# Side-chain changes in a nanobody against a bacterial copper-binding protein

The target is a copper-binding protein from a Betaproteobacteria bacterium, possibly a single domain of it. The site addressed here consists of a strand and the loops around it. All structures and binding effects below are model predictions, not experimental findings.

Target sequence: MEMKGVGADKKSEAQSHKGIGTVKKIDPASGKVTIAHGPIATMKWPAMNMTFTVKDKALLGKFSQDKKVEFEFVEQGSDYLITSVK

Starting nanobody sequence: QVQLQESGGGLVQPGGSLRLSCAASGSVSSVNPFGWYRQDPGKGRELVALILASGNTGYAGSVKGRFTISRDNAKNTVYLEMSSLKPEDTAVYYCNASRLLRGGGTEHFWGQGTQVTVSS

Modelled complex:
Amino acid sequence: MEMKGVGADKKSEAQSHKGIGTVKKIDPASGKVTIAHGPIATMKWPAMNMTFTVKDKALLGKFSQDKKVEFEFVEQGSDYLITSVK
Amino acid sequence: QVQLQESGGGLVQPGGSLRLSCAASGSVSSVNPFGWYRQDPGKGRELVALILASGNTGYAGSVKGRFTISRDNAKNTVYLEMSSLKPEDTAVYYCNASRLLRGGGTEHFWGQGTQVTVSS
Repeated sequence: MEMKGVGADKKSEAQSHKGIGTVKKIDPASGKVTIAHGPIATMKWPAMNMTFTVKDKALLGKFSQDKKVEFEFVEQGSDYLITSVK
Repeated sequence: QVQLQESGGGLVQPGGSLRLSCAASGSVSSVNPFGWYRQDPGKGRELVALILASGNTGYAGSVKGRFTISRDNAKNTVYLEMSSLKPEDTAVYYCNASRLLRGGGTEHFWGQGTQVTVSS
């Protein structure tokens, strides 16, 4: 269990999370980007292929197939939203 | 609270397929994402797949292309379709649900686990 009763883990929801990875897929119509990223400690995620949403069309234009990116995201509503990319 | 009940585990030959199910009850609308983890004896739990209420998914590299997570919101059930199973996929599989807490923490809910054994 995360051996802490019902398993509450402290996570900084007031802050963005950072990831580094390679863009594997872009769906411009839905604003979705799939990234093969390394571990993200603040989420307790291992290396994964994860699909994120990018609502800002200008930000979406900074992604391209197979590009290595450093990105930030937040949990918002029902989704993980990318808020910046380098 | 959220209660999770896994089913669908069993013994299967290498190359075989299984479908795991996780029936969720209680305050199901308060949790996001749902996921599957697996654990070998004496080791920590490994995230296998997750699915958001939006439908977005993520997969550990070791299972990408072989496993598919999905959800049926009408039945409050999350599935893990496993294909091309390998002996290294042998583990207890746990369903997990997460709830974002005000103040930045995350609460996790776990099922009891279902055993998957891949052996000839």

Numbering runs sequentially along each chain, without an antibody scheme. Residues belong to the binder unless marked as the target's.

At the start, the CDR2 loop pairs backbone to backbone with the target strand at Asn49 and Thr51, while Leu47 and Leu50 rest against target Trp45 and Met48. Each candidate is built on, and compared with, the best design so far, called the reference.

## The CDR2 strand and its neighbours

The first candidate has leucine in place of Asn56, arginine in place of Tyr59 and phenylalanine in place of His108. Asn56 hydrogen-bonds to target Lys32, Thr53 and Asp79, Tyr59 pairs with target Asn49, and His108 has no lasting contact. The variant is predicted to bind less strongly than the reference. The pose shifts, the pairing at position 59 survives, and Phe108 and Thr106 reach target Lys44. Leu56 still packs but cannot form the side-chain hydrogen bonds, a plausible source of the loss.

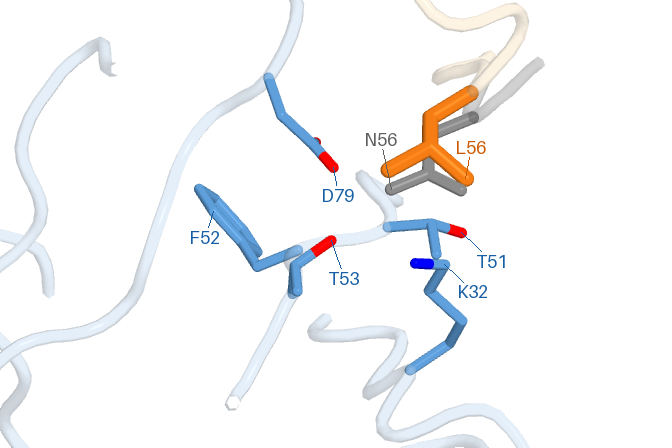
Leucine in place of Asn56 beside target Lys32, Thr51, Thr53 and Asp79, with the old side chain gray, the new one orange and target residues blue. Each close-up shows one of several predicted models, with close polar atoms joined by dashes; the description keeps to bonds found in a majority of the models.

The next has tyrosine in place of Phe34, serine in place of Ala53, isoleucine in place of Thr57 and glutamate in place of Gly105. Ala53 rests on target Ser78 and Thr57 pairs with target Thr51; the others make no regular contact. Introduced into the reference, these changes produce a large loss in predicted binding. No reliable complex emerges, so the cause cannot be located.

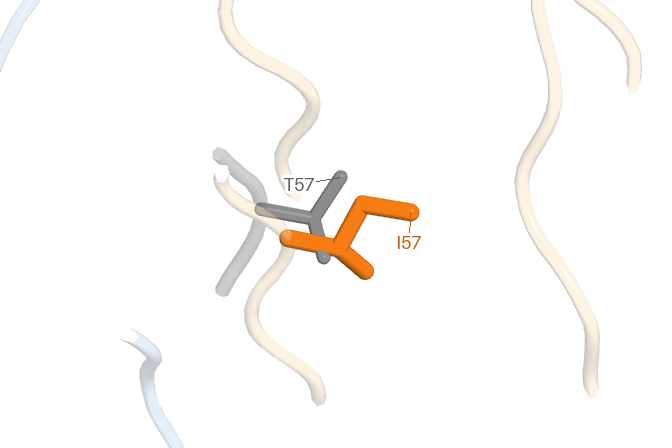
Isoleucine in place of Thr57, with no target residue near enough to draw.

Another candidate carries alanine in place of Gly58, proline in place of Leu101 and serine in place of Gly105. Only Gly58 meets the target, grazing its Met48, Asn49 and Met50. Under these changes, predicted affinity falls sharply. The binding geometry becomes uncertain. Position 58 lies between the strand-pairing residues and may lack room for a side chain, though proline could also distort CDR3.

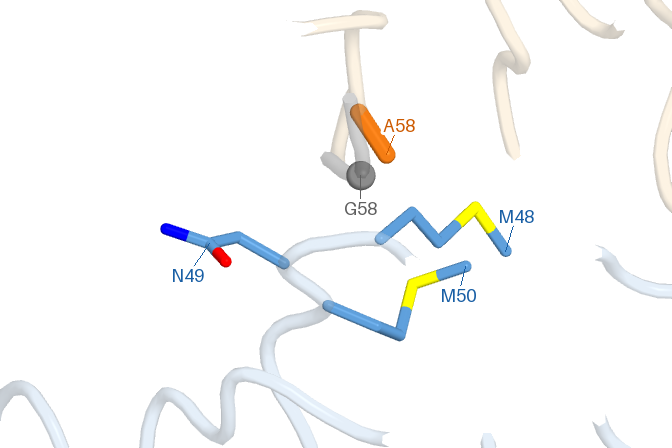
Alanine in place of Gly58 near target Met48, Asn49 and Met50.

Valine in place of Ala53 is combined with serine in place of Gly58 and proline in place of Gly104. Ala53 touches target Ser78, Gly58 skims the target strand, and Gly104 has no persistent contact. With this set, modelled binding weakens greatly. The model finds no dependable placement, consistent with crowding at position 58 without isolating it.

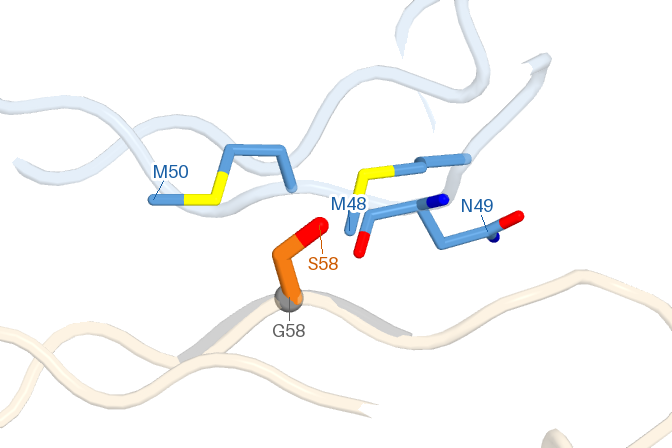
Serine in place of Gly58, laid onto the earlier pose, with target Met48, Asn49 and Met50.

## The loops around the strand

One candidate has only tryptophan in place of Asn32, a CDR1 residue that brushes target Gly77, Ser78 and Asp79. The predicted interaction keeps about the strength of the reference. The pose shifts, Leu50 leaves target Met48, and the large ring finds no stable partner, which may be why it adds nothing. The starting design remains the reference.

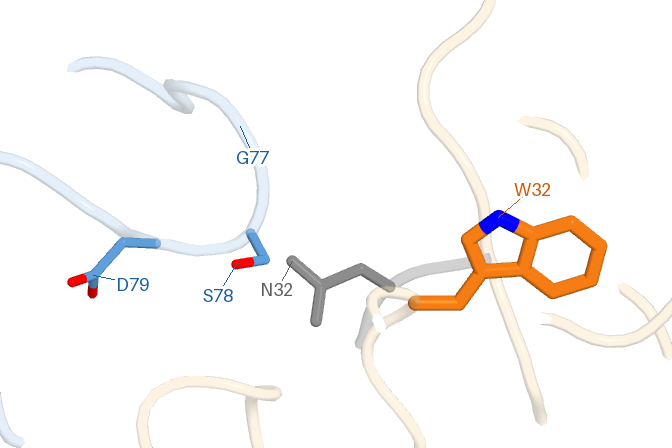
Tryptophan in place of Asn32 near target Gly77, Ser78 and Asp79.

Tryptophan in place of Asn32 then returns with phenylalanine in place of Gly105, tyrosine in place of Glu107 and tyrosine in place of Phe109. None of these CDR3 residues regularly touches the target. There is reason to expect that the combination makes binding stronger. Phe105 packs against target Lys10 and Tyr107 grazes target Val6, although Leu50 and Leu52 lose some methionine packing. An aromatic ring suits lysine's hydrocarbon stem and may help, but no single change can be credited. This candidate becomes the reference.

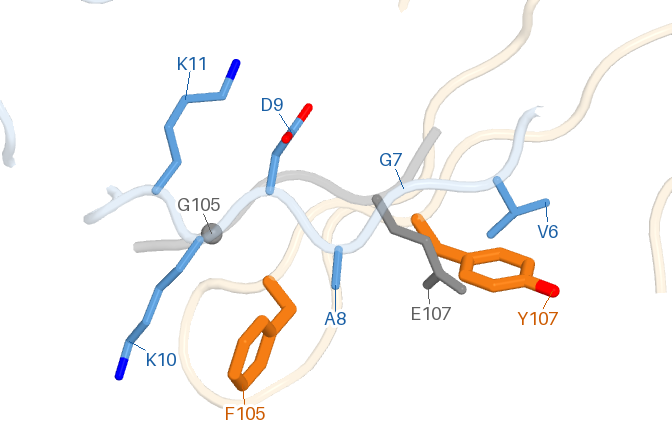
Phenylalanine in place of Gly105 and tyrosine in place of Glu107 beside target Val6 through Lys11.

The next candidate has phenylalanine in place of Leu52, which packs against target Asp79 and Tyr80. The variant is predicted to bind far less strongly than the reference. No trustworthy complex is obtained. Both residues are hydrophobic, so the likely problem is shape: a wide, rigid ring may not fit where leucine does.

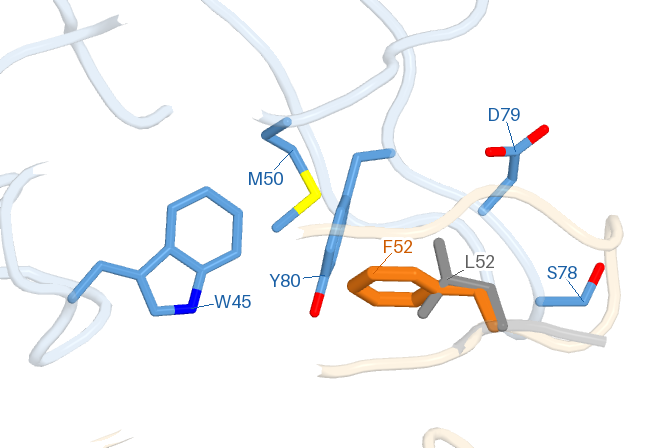
Phenylalanine in place of Leu52, laid onto the earlier pose, with target Trp45, Met50, Asp79 and Tyr80.

Another has leucine in place of Gly58, glutamine in place of Tyr59 and glutamine in place of Gly104. Gly58 skims the target strand, Tyr59 pairs with target Asn49, and Gly104 now shares a backbone hydrogen bond with target Lys11. Together, these changes produce a large loss in computed binding. The pose is unresolved. Both glycines lie close to the target, where added bulk could obstruct backbone bonding.

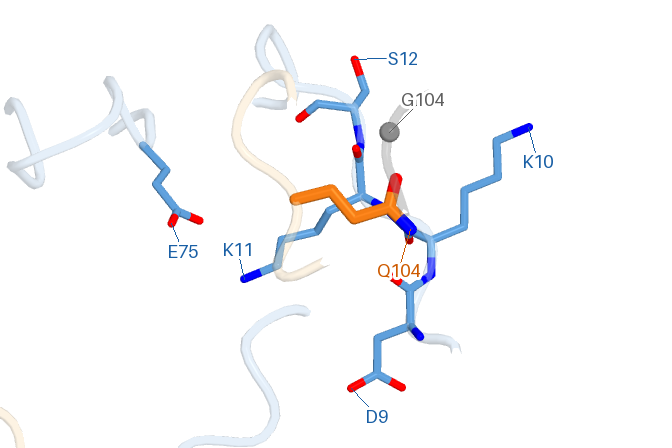
Glutamine in place of Gly104, laid onto the earlier pose, near target Asp9 through Ser12 and Glu75.

Arginine in place of Thr106 is examined alone. The threonine's backbone hydrogen-bonds to that of target Asp9. Under this change, predicted affinity goes up greatly. The pose shifts and Arg106 forms a salt bridge with target Glu75, while Ser54 loses a hydrogen bond to target Ser78. Arginine's reach and positive charge suit this carboxylate and probably explain the gain. The candidate becomes the reference.

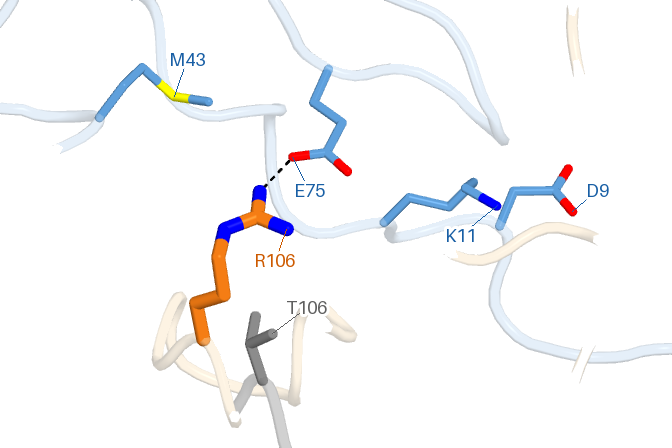
Arginine in place of Thr106 with target Asp9, Lys11, Met43 and Glu75.

## The CDR2 face and adjoining contacts

A further candidate has tyrosine in place of Ala53, methionine in place of Thr57, tyrosine in place of Gly58 and asparagine in place of Arg106. Ala53 grazes target Ser78, Thr57 and Gly58 line the target strand, and Arg106 holds the salt bridge. With these changes, predicted binding weakens severely. No credible pose remains. Losing the charge and crowding position 58 are both possible causes.

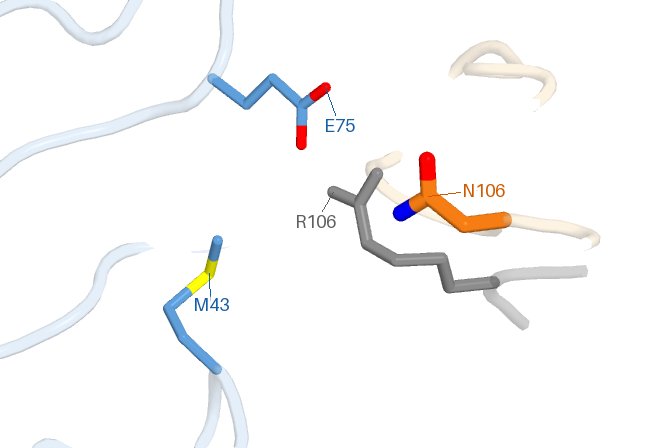
Asparagine in place of Arg106, laid onto the earlier pose, with target Met43 and Glu75.

The next carries isoleucine in place of Leu50, threonine in place of Ser54, arginine in place of Asn56 and valine in place of Thr57. Leu50 packs against target Trp45, Met50 and Tyr80; Ser54 and Asn56 both hydrogen-bond to target Asp79; Thr57 pairs with target Thr51. The modelled interaction loses much of its strength. The complex is poorly defined. Arginine may be too long to reproduce asparagine's hydrogen bonds, but the other changes could also contribute.

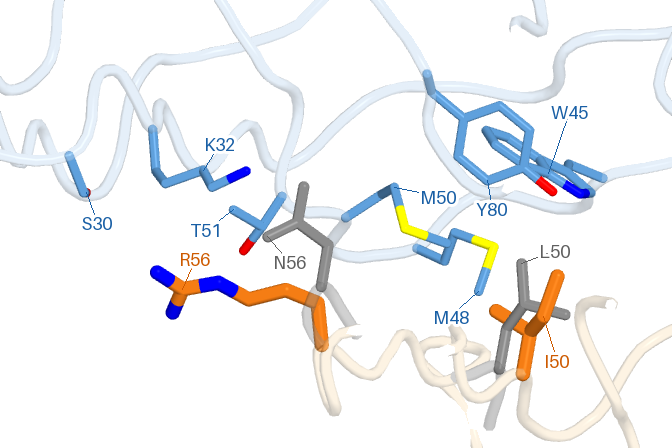
Arginine in place of Asn56 and isoleucine in place of Leu50 near target Lys32, Trp45, Met50, Thr51 and Tyr80.

Arginine in place of Leu52 comes with glycine in place of Ser54, proline in place of Gly58 and asparagine in place of Tyr59. Leu52 and Ser54 contact target Asp79, Leu52 also meets target Tyr80, and Gly58 and Tyr59 follow the target strand. There is reason to expect much weaker binding. The model cannot settle on a pose. Proline suits strand pairing poorly, and arginine puts charge into a packing position; either might be responsible.

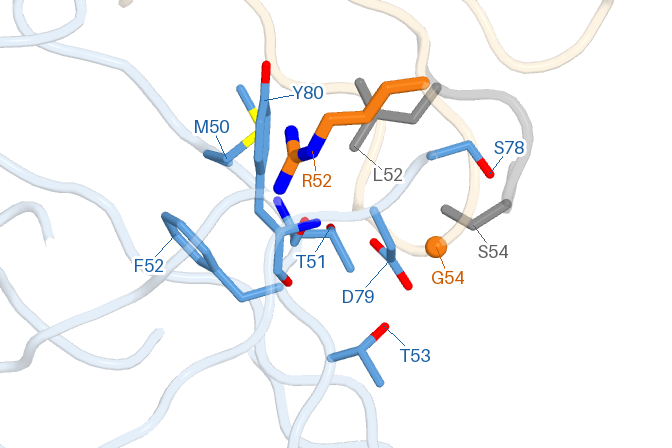
Arginine in place of Leu52 and glycine in place of Ser54, laid onto the earlier pose, near target Met50 through Thr53 and Ser78 through Tyr80.

Isoleucine in place of Thr57 is now assessed alone. Thr57 bonds to target Thr51 through its backbone. The variant is predicted to bind about as strongly as the reference, which is retained. The backbone bond persists, suggesting that the threonine hydroxyl matters little.

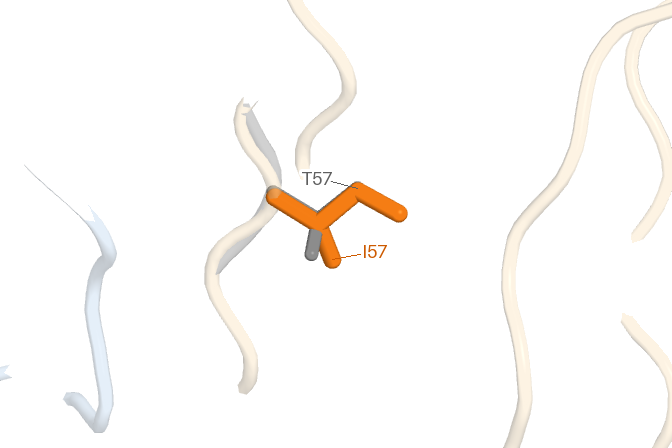
Isoleucine in place of Thr57, with no target residue within drawing range.

Another candidate has valine in place of Pro33, methionine in place of Leu50 and isoleucine in place of Arg106. Pro33 grazes target Glu75 and Tyr80, Leu50 packs against target Trp45, Met50 and Tyr80, and Arg106 pairs with target Glu75. These changes produce a large loss in predicted binding. In a shifted pose, Met50 trades target Tyr80 for target Met48, and Ser54 releases target Asp79. Ile106 bonds only through its backbone, to target Asp9. The missing salt bridge is the likeliest cause, given arginine's effect alone.

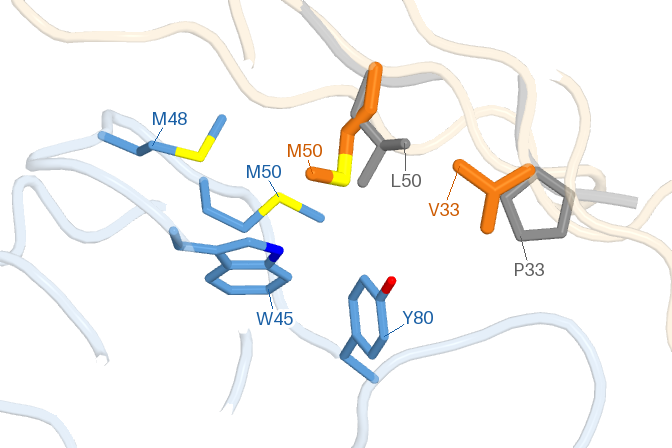
Methionine in place of Leu50 and valine in place of Pro33, with the old binder laid onto the new pose, near target Trp45, Met48, Met50 and Tyr80.

The next has just valine in place of Thr57, the backbone partner of target Thr51. Under this change, predicted affinity holds roughly steady, and the reference stays. The pairing is intact, probably because valine, like threonine and isoleucine, is beta-branched and comfortable in a strand.

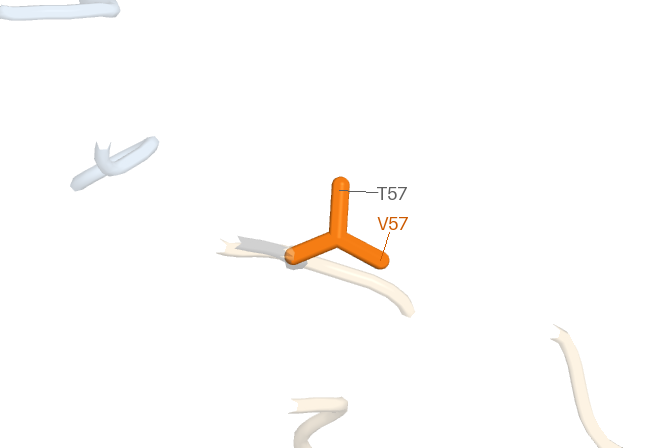
Valine in place of Thr57, with no target residue close enough to show.

## Around target Glu75 to Tyr80

Phenylalanine in place of Pro33 is combined with isoleucine in place of Thr57 and arginine in place of Ser98. Pro33 lightly touches target Glu75 and Tyr80, Thr57 pairs with target Thr51, and Ser98 has no lasting contact. With these changes, predicted binding improves. Phe33 and Arg98 only graze target Tyr80, but the pose shifts: Trp32 now packs against target Glu75 and Tyr80, and Leu100 against target Gly77. Ser54 loses its hydrogen bond to target Asp79, and Leu47 leaves target Pro46. Since Ile57 alone is neutral, the other changes may act indirectly by seating Trp32. This candidate becomes the reference.

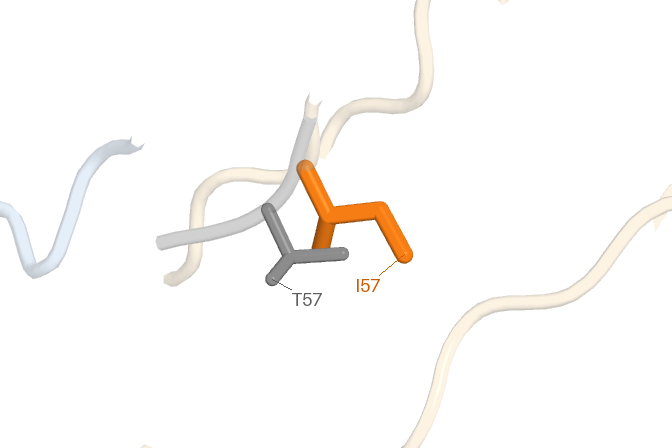
Isoleucine in place of Thr57, shown without target residues because none is close enough.

A candidate follows with threonine in place of Val28, asparagine in place of Trp32 and arginine in place of Phe105. Val28 has no regular contact, Trp32 covers target Glu75, Ser78 and Tyr80, and Phe105 now only brushes target Asp9. The computed interaction loses strength against the reference. Asn32 hydrogen-bonds to the backbone of target Gly77, while Thr28 and Arg105 find no partner. The small amide probably cannot replace the ring's broad packing.

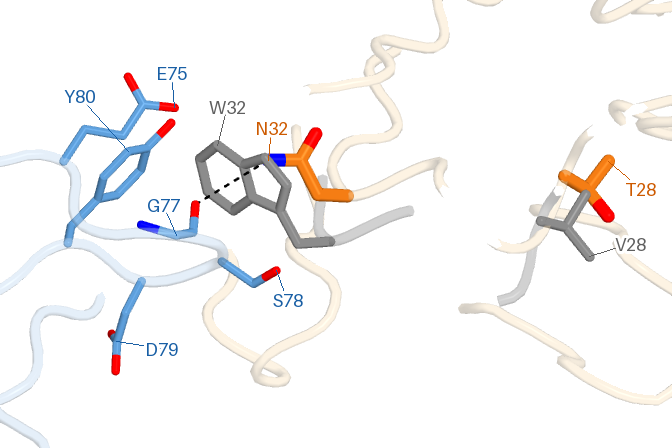
Asparagine in place of Trp32 and threonine in place of Val28, with target Glu75 and Gly77 through Tyr80.

Another restores starting residues: asparagine in place of Trp32, proline in place of Phe33, threonine in place of Ile57 and glutamate in place of Tyr107. Trp32 lies across target Glu75, Ser78 and Tyr80, Ile57 pairs with target Thr51, and Phe33 and Tyr107 graze target Tyr80 and Gly7, respectively. There is reason to expect that this makes binding weaker. Asn32 makes only glancing contact, and Leu100 leaves target Gly77. The result again suggests that tryptophan helps once seated, without isolating it.

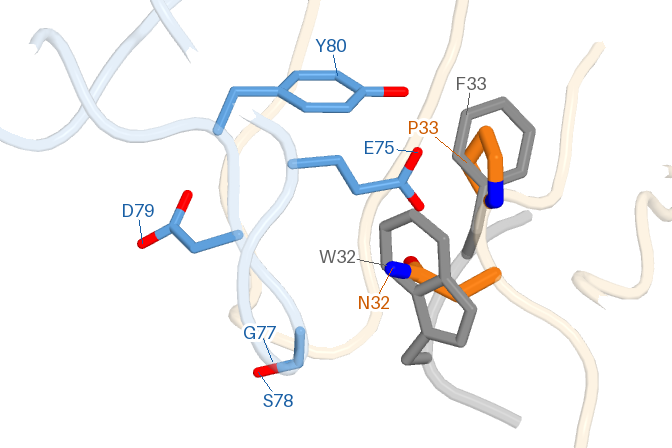
Asparagine in place of Trp32 and proline in place of Phe33, with target Glu75 and Gly77 through Tyr80.

Glutamine in place of Ser54 is assessed alone. In this reference, the serine's backbone hydrogen-bonds to target Lys32. The variant is predicted to bind less strongly. Gln54 packs against target Asp79 but loses that bond, even as Asn56 and Ile57 gain hydrogen bonds to target Thr51. The longer side chain may displace the turn, though the contacts do not fully explain the loss.

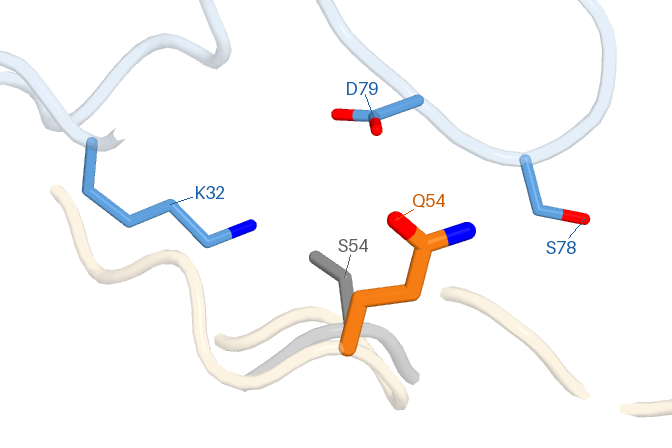
Glutamine in place of Ser54 with target Lys32, Ser78 and Asp79.

## What the target favors

The best design differs from the start by Trp32, Phe33, Ile57, Arg98, Phe105, Arg106, Tyr107 and Tyr109. It is predicted to bind far more strongly, with a well-defined interface.

Its sequence: QVQLQESGGGLVQPGGSLRLSCAASGSVSSVWFFGWYRQDPGKGRELVALILASGNIGYAGSVKGRFTISRDNAKNTVYLEMSSLKPEDTAVYYCNARRLLRGGFRYHYWGQGTQVTVSS

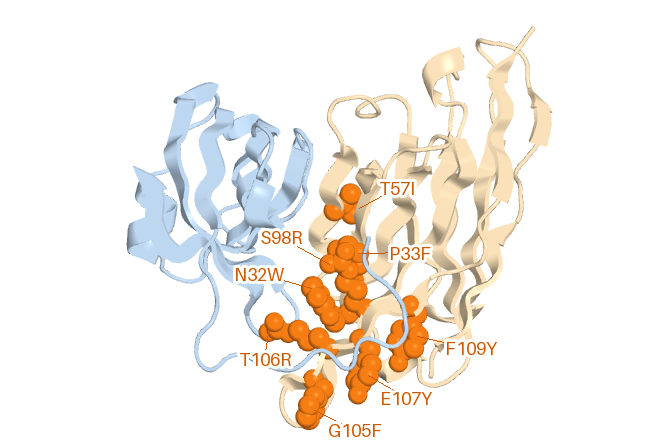
The whole final complex, with the target pale blue, the binder pale orange and side chains that differ from the start as orange spheres.

The predictions favor a CDR2 backbone paired with target Asn49 and Thr51, flanked by leucines: Leu47 on target Trp45 and Met48, Leu50 on target Met50, and Leu52 on target Asp79 and Tyr80. Position 57 accepts threonine, valine or isoleucine. Short polar residues suit the neighbouring turn, with serine at 54 and asparagine at 56, the latter bonding to target Lys32, Thr53 and Asp79.

The clearest predicted gain comes from a long, positive side chain at 106 that reaches target Glu75. Tryptophan at 32 appears useful when the pose lets it cover target Glu75, Ser78 and Tyr80. Aromatic residues in CDR3 are favored only as a group.

The predictions argue against phenylalanine at 52, glutamine at 54 and removing the charge at 106. Every candidate replacing Gly58, Ala53 or Asn56 also fares worse, always alongside other changes, so keeping these residues is the cautious choice.